# Binding a KTSC Domain with a Nanobody

A lysine on one helix of the target, a bacterial KTSC domain-containing protein, lies among aromatic side chains and backbone hydrogen bonds supplied by a 126-residue nanobody. The variants below alter that nanobody, each starting from the best design so far. All structures and binding effects are computed estimates that only experiments could confirm.

Target sequence: MRFEDVYFSKEDRYSIGLETDSGRYYISIPVSNGLVDYEEYYAIDTEQYKLFLGNKSAAIPFVEACRRHEHDDLLIQKPGTNRGTPV

Starting nanobody: EVQLVESGGGVVQPGGSLRLSCAASGFTISKSVMYWYRQAAGIERELIASIVWDGSTFYVKSVKGRFTISRDNSENTMYLQMNSLRAEDTGLYYCAKEYFDIDDDVPPDAPAYLYWGQGTLVTVSS

In silico complex, binder last:
């Protein structure tokens, strides 16, 4: 898998990008389990990708839902047994 | 018809600078997400920089602080200013365009697709 960030929000701590091997768009958020910091990548469709890049505030409800684990079905990489928490 | 034409590649010494251009036609560059990719010999193309509709930019770590993406909307042209060039920057440089523009109506299941230029060669050697 090759995650290529197109946009990064420092203030709201998320990225938007393209996974180039599969051609899937994503939103990612940073997480930490106290030992390592990593990104959780959530698949988004083309309409969402266009909307979020065109209107950054529109992404915030989706990002916050990801932080609440409300979009775990969209995770491109399934979490392990020591899953981090949003940072 | 969407066309992207790169220019400005050449041979440069380490530590030198080049400015690449991407002349766009068939669409308005300020309404698109635009990318710079590069491809070294034997390696897959890699995204190195992007510019979004509102002018926001992103750079990969290997070029951040050395390369600057910009656009001139009156000339419908994107640029990549490359400073402090290193041997590992040698490769074919491509500009690319997200297939849809900010004003397009895209269905959720539309496949991902980029339009590509033909590339301009950058060689960093003594």
């Amino acid at each position: 898998m090759r995650f290529e960030d197109v946009y990064f929000s420092k203030e709201d701590r998320y990225s938007i990008g393209l996974e180039t091997d599969s051609g899937r768009y994503y939103i990612s958020i940073p997480v930490s389990n106290g030992l390592v910091d990593y990104e959780e990548y959530y698949a988004i469709d083309t309409e969402q990708y266009k909307l979020f890049l065109g209107n950054k505030s529109a992404a915030i409800p989706f990002v916050e839902a990801c932080r609440r684990h409300e979009h775990d079905d969209l995770l491109i990489q399934k979490p392990g047994t020591n899953r981090g928490t949003p940072v | 018809e969407v066309q992207l034409v790169e220019s400005g590649g050449g041979v440069v010494q380490p530590g030198g600078s080049l400015r690449l251009s991407c002349a766009a036609s068939g669409f308005t560059i300020s309404k698109s997400v635009m990318y710079w990719y590069r491809q070294a010999a034997g390696i897959e193309r890699e995204l190195i920089a992007s510019i979004v509709w509102d002018g926001s930019t992103f750079y990969v770590k290997s070029v951040k602080g050395r390369f600057t993406i910009s656009r001139d909307n009156s000339e419908n042209t994107m640029y990549l200013q490359m400073n402090s060039l290193r041997a590992e920057d040698t490769g074919l440089y491509y500009c690319a365009k997200e297939y849809f523009d900010i004003d397009d109506d895209v269905p959720p299941d539309a496949p991902a697709y980029l339009y590509w230029g033909q590339g301009t060669l950058v060689t960093v050697s003594s």

Numbering runs sequentially along each chain and follows no antibody scheme. Target residues are always marked as such, and all others belong to the nanobody.

## CDR2 and CDR3 at the target helix

Problem. Trp53 in CDR2 rests against target Lys50, Leu53 and Gly54. In the model, does Trp53→Phe tighten or loosen the complex?

Solution. It tightens the modelled complex, and the mutation is carried forward. Phe53 meets the same residues, so the contacts alone do not explain the gain. The smaller ring may fit this stretch of helix more comfortably.

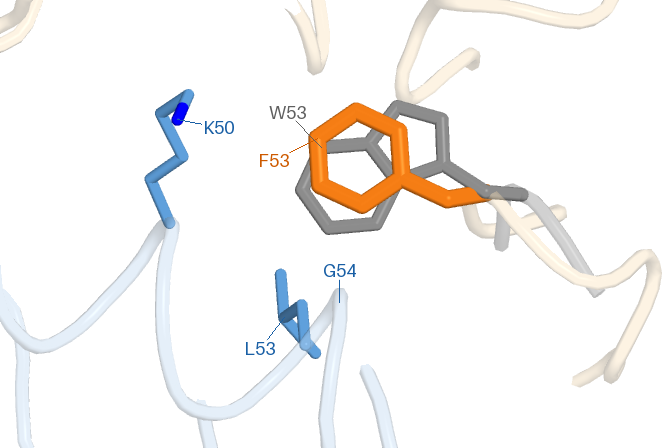
Trp53→Phe beside target Lys50, Leu53 and Gly54, with the old side chain gray, the new one orange and target residues blue. Throughout, dashed lines are the polar contacts of just the one model drawn; the text goes by what most predictions agree on, which may be fewer bonds.

Problem. Asp104 in CDR3 hydrogen-bonds through its backbone to target Lys50. Can the Asp104→Gln variant be expected to out-bind the best design so far?

Solution. No, the prediction is a tie, and Asp104 stays. Glutamine keeps the backbone bond, which suggests that the negative charge adds little despite the nearby lysine.

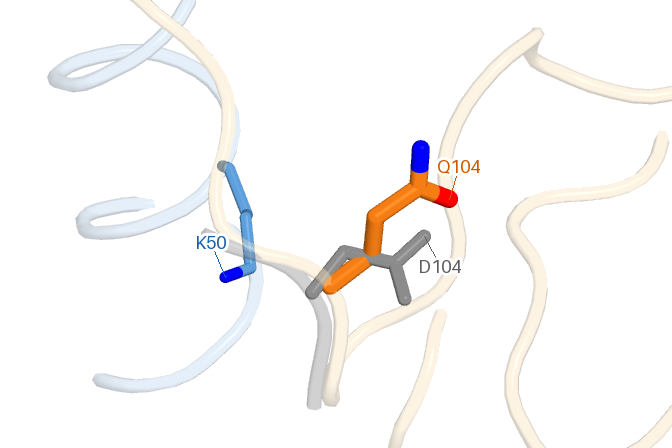
Asp104→Gln with target Lys50.

Problem. Phe53 covers target Lys50, Leu53 and Gly54. Should the Phe53→Asn variant be considered a downgrade?

Solution. Yes, a large predicted downgrade, so Phe53 remains. Asparagine only grazes target Leu53 and Gly54. Ile102 gains contact with target Gly54, while Arg45 loses its backbone bond to target Arg2. A short polar amide probably cannot replace a ring's broad nonpolar face.

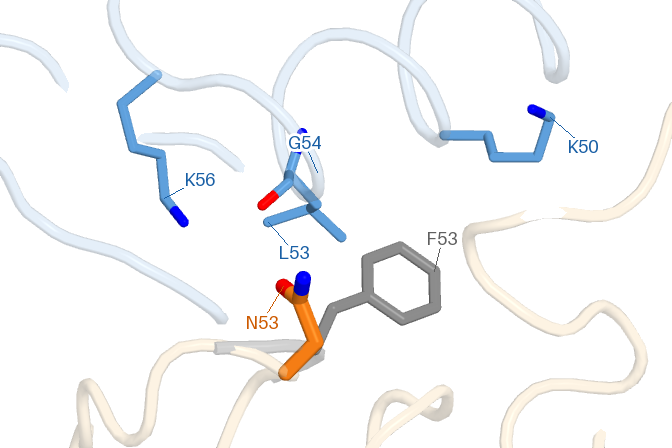
Phe53→Asn with target Lys50, Leu53, Gly54 and Lys56.

Problem. Ala110 in CDR3 touches target Thr46 and hydrogen-bonds to it through the backbone. What effect does Ala110→Val have on predicted binding?

Solution. A favourable one: computed binding improves, and Val110 is kept. The backbone bond persists, although the direct packing goes. Contact with target Glu47 passes from Pro108 to Val106, and Ala112 gains a backbone-to-backbone bond with target Gly23. The branched valine may help by settling the surrounding loop.

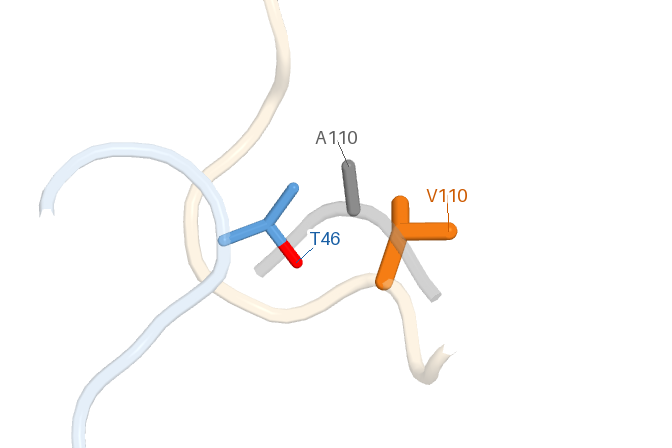
Ala110→Val with target Thr46.

Problem. Pro111 in CDR3 only brushes target Ser22 and Gly23. Is the Pro111→Glu variant predicted to be the better binder?

Solution. No, it is predicted worse, and proline stays. Glutamate finds no lasting partner, Val106 leaves target Glu47, and Pro108 loses its hold on target Asp45 and Thr46. Proline restricts the backbone, so its value may lie in shaping CDR3.

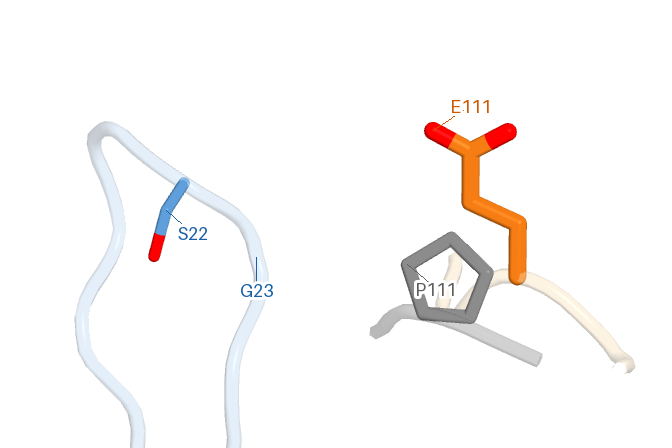
Pro111→Glu with target Ser22 and Gly23.

Problem. With Val110 in place, Phe53 still lies against target Lys50, Leu53 and Gly54. Does Phe53→Trp make the modelled nanobody bind better?

Solution. No, it is predicted to bind worse, and Phe53 is retained. Tryptophan reaches the same residues, but Ser56 loses contact with target Tyr7. The bulkier ring may displace CDR2 a little, and the preference for phenylalanine holds in both backgrounds.

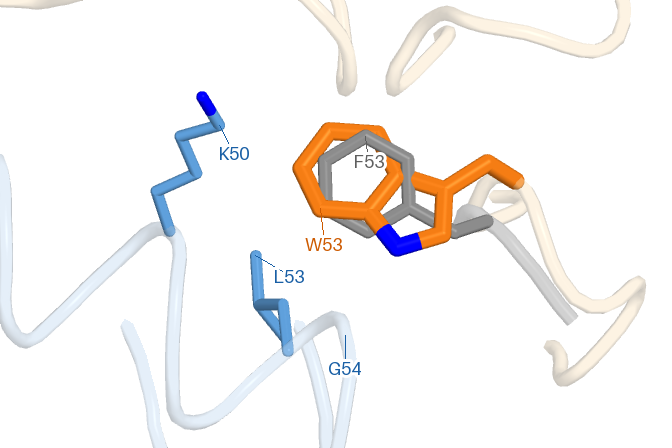
Phe53→Trp with target Lys50, Leu53 and Gly54.

## Along the CDR3 loop

Problem. Asp105 makes only glancing contact with target Lys50. Does Asp105→Tyr tighten or loosen the modelled complex?

Solution. Neither: predicted binding is about the same, and Asp105 stays. Tyrosine makes no stable contact with the target. An aromatic ring presumably offers little without a surface to lie on.

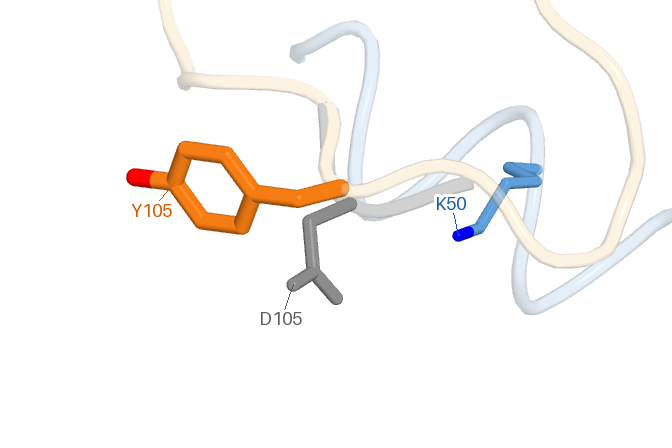
Asp105→Tyr with target Lys50.

Problem. Phe100 nestles against target Thr46, Tyr49 and Lys50. Can the Phe100→Gly variant out-bind the best design so far in the model?

Solution. No, it is predicted to fall far short and is dropped. The model cannot place this variant reliably, so there are no new contacts to read. Glycine removes the ring and frees the backbone, probably leaving both a gap and a floppier loop.

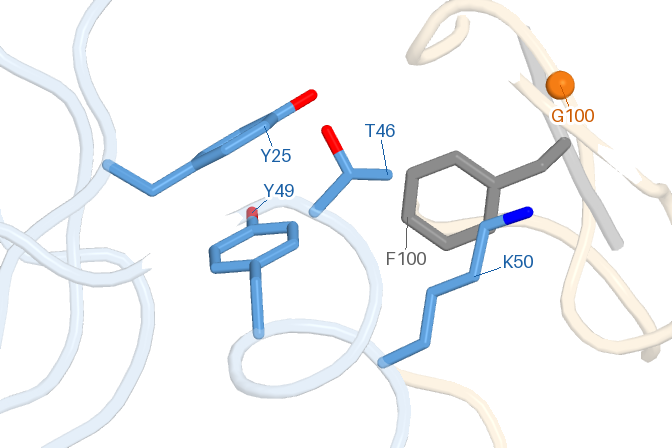
Phe100→Gly with target Tyr25, Thr46, Tyr49 and Lys50.

Problem. Ala112 sits against target Gly23 and Tyr25, bonding backbone to backbone with the glycine. Should Ala112→Asn count as a downgrade?

Solution. Yes, a predicted downgrade, so alanine remains. Asparagine touches both residues and hydrogen-bonds to target Tyr25 and the backbone of target Gly23. However, Tyr37 loses its bond to target Glu4, and Pro108 parts from target Asp45 and Thr46. Making room for the larger side chain may cost more than its local bonds return.

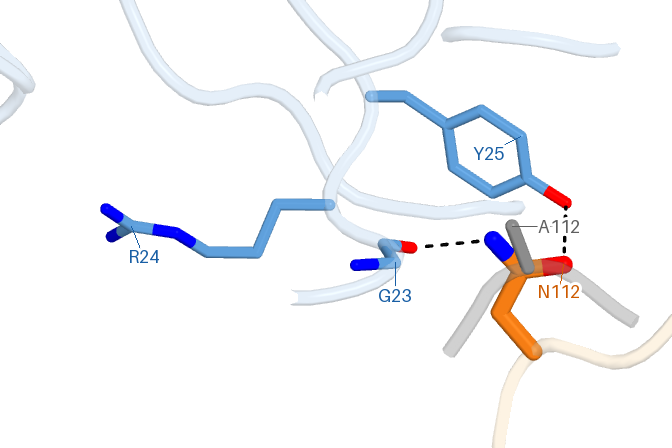
Ala112→Asn with target Gly23, Arg24 and Tyr25.

Problem. The ring of Phe100 contacts target Thr46, Tyr49 and Lys50. Is the Phe100→Leu variant predicted to be the better binder?

Solution. No, it is predicted worse and is set aside. Leucine keeps those partners and adds target Tyr25, while Val33 and Val52 reach target Val6 and Glu98 reaches target Leu18. Yet hydrogen bonds from Tyr35 to target Tyr49 and from Leu47 to target Glu4 disappear, as does the contact of Phe53 with target Lys50. A branched side chain seems to seat the nanobody differently from a flat ring.

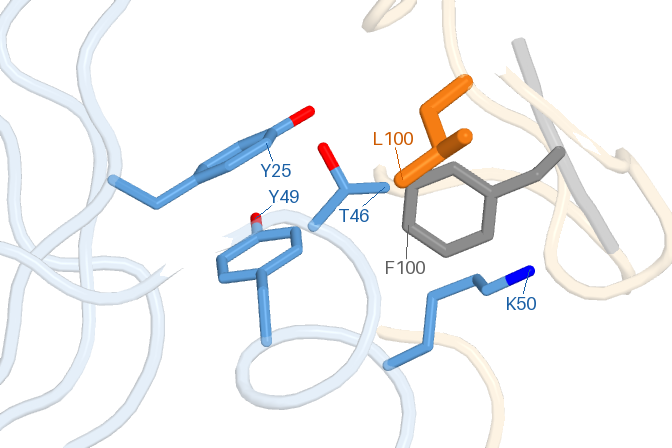
Phe100→Leu with target Tyr25, Thr46, Tyr49 and Lys50.

Problem. Phe100→Tyr adds a hydroxyl to the ring that meets target Thr46, Tyr49 and Lys50. Does it improve predicted binding?

Solution. No, computed binding is worse, and Phe100 stays. Tyrosine merely skims target Thr46 and Lys50. A backbone bond to target Lys50 shifts from Ile102 to Asp101, and Val106 and Pro108 lose contact with target Glu47 and Asp45, respectively. The site probably has no comfortable place for the polar tip.

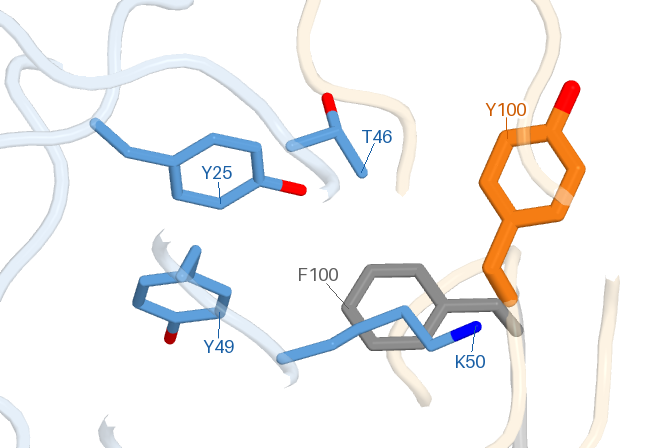
Phe100→Tyr with target Tyr25, Thr46, Tyr49 and Lys50.

## CDR2 at the target's N-terminal strand

Problem. Ser50 touches target Val6 and hydrogen-bonds to its backbone. In the model, does Ser50→Arg tighten or loosen the complex?

Solution. It loosens the modelled complex greatly, so serine is kept. No dependable bound arrangement emerges. A long, charged arginine probably cannot fit where serine approaches the strand so closely.

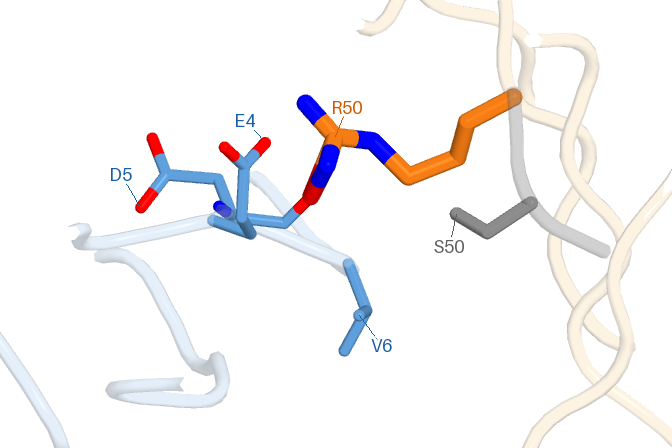
Ser50→Arg with target Glu4, Asp5 and Val6.

Problem. Phe58 lies along target Asp5, Val6, Tyr7 and Phe8. Can the Phe58→Asn variant be expected to out-bind the best design so far?

Solution. Yes, it is predicted to, and Asn58 is carried forward. Asparagine keeps contact with target Val6 and hydrogen-bonds to the backbone of target Asp5. Exposed strand backbone offers polar partners, so a well-placed amide may suit it better than a ring that touches more residues.

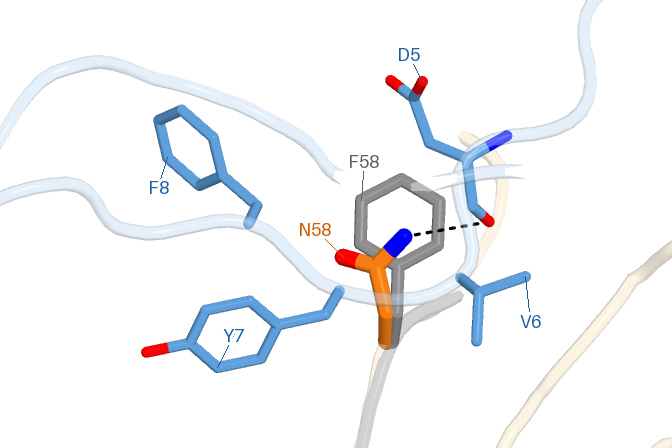
Phe58→Asn with target Asp5, Val6, Tyr7 and Phe8.

## The target helix and its surroundings

Problem. Asp105 lies at the fringe of the interface, just brushing target Lys50. Should the charge reversal Asp105→Lys be considered a downgrade?

Solution. No, it is essentially a lateral move in the prediction, and Asp105 stays. Lysine forms no persistent target contact. Acidic, aromatic and basic residues fare alike here, suggesting that the side chain mostly faces solvent.

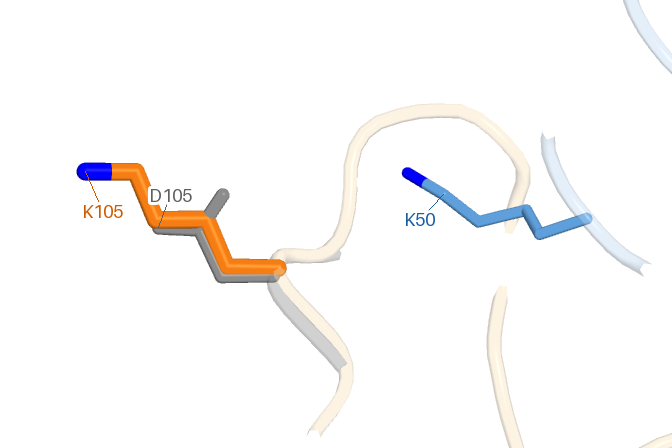
Asp105→Lys with target Lys50.

Problem. Phe53 spans target Lys50, Leu53 and Gly54. How does Phe53→Gln affect predicted binding?

Solution. Very unfavourably: computed binding suffers greatly, and Phe53 remains. Glutamine scarcely reaches target Leu53, and Val52 loses its contact with that residue. Since both amides fare badly, the likely need is nonpolar surface, which a longer polar side chain does not supply.

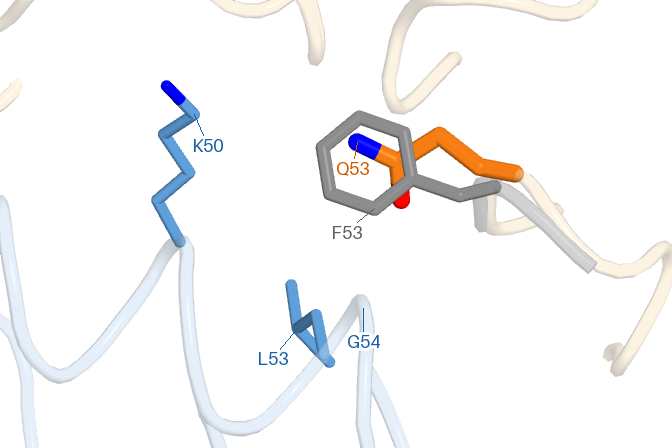
Phe53→Gln with target Lys50, Leu53 and Gly54.

Problem. Pro108 in CDR3 leans on target Asp45 and shares a backbone-to-backbone bond with target Thr46. Is the Pro108→Glu variant predicted to be the better binder?

Solution. No, it is predicted comparable, and proline is retained. Glutamate holds neither contact, while Asn58 gains one with target Tyr7. The Pro108 contacts therefore appear dispensable or easily offset, so their loss alone probably does not explain the earlier setbacks.

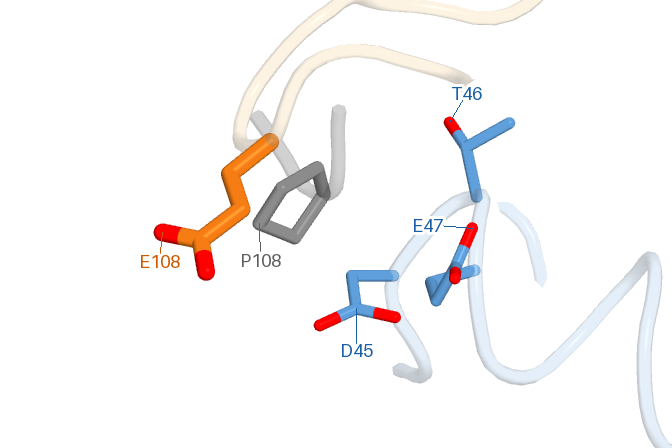
Pro108→Glu with target Asp45, Thr46 and Glu47.

Problem. Glu98 in CDR3 hydrogen-bonds to target Tyr25 and lies against both it and target Tyr49. Does Glu98→Val make the modelled nanobody bind better?

Solution. No, it is predicted to bind far worse, and Glu98 stays. The variant's position on the target is too uncertain to assign contacts. Valine is shorter and its side chain cannot accept a hydrogen bond, which plausibly explains the loss.

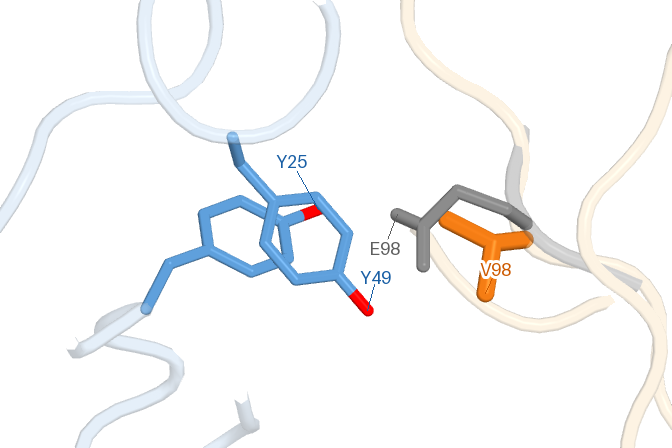
Glu98→Val, laid onto the earlier design's pose, with target Tyr25 and Tyr49.

## The whole interface

The best design overall is Trp53→Phe/Phe58→Asn/Ala110→Val, which is predicted to bind far better than the starting nanobody. Its interface is modelled with confidence.

Final nanobody: EVQLVESGGGVVQPGGSLRLSCAASGFTISKSVMYWYRQAAGIERELIASIVFDGSTNYVKSVKGRFTISRDNSENTMYLQMNSLRAEDTGLYYCAKEYFDIDDDVPPDVPAYLYWGQGTLVTVSS

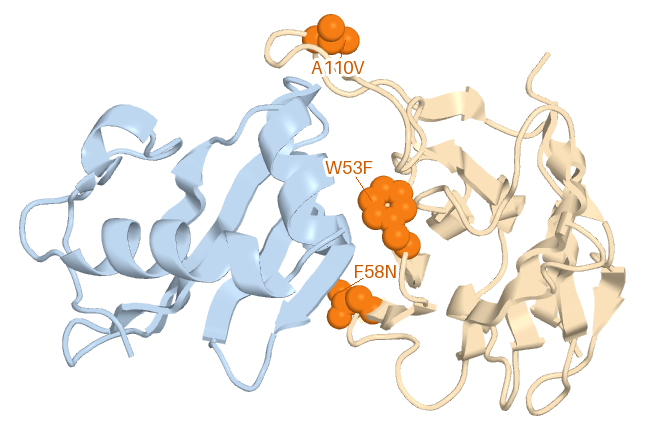
The final complex, with the target pale blue, the nanobody pale orange and the side chains that differ from the start shown as orange spheres.

On the target helix, the predictions favour phenylalanine at nanobody positions 53 and 100, both touching target Lys50. Tryptophan is poorer at 53, and polar amides are much poorer. At 100, neither leucine nor tyrosine matches the plain ring, and glycine is far worse.

Along the target strands, they favour polar side chains of suitable reach: Ser50 and Asn58 for the backbone of target Val6 and Asp5, and Glu98 for target Tyr25. A bulky arginine at 50 and a short nonpolar valine at 98 are choices to avoid. Tyr35, Tyr37 and Asp54 also make polar contacts in the model, but no variant tests their worth.

Late in CDR3, the predictions favour Val110, Pro111 and a small Ala112, probably for the loop shape they support. Positions 104, 105 and 108 tolerate the mutations tried without predicted gain. Throughout, the fit of a side chain appears to matter more than how many target residues it touches.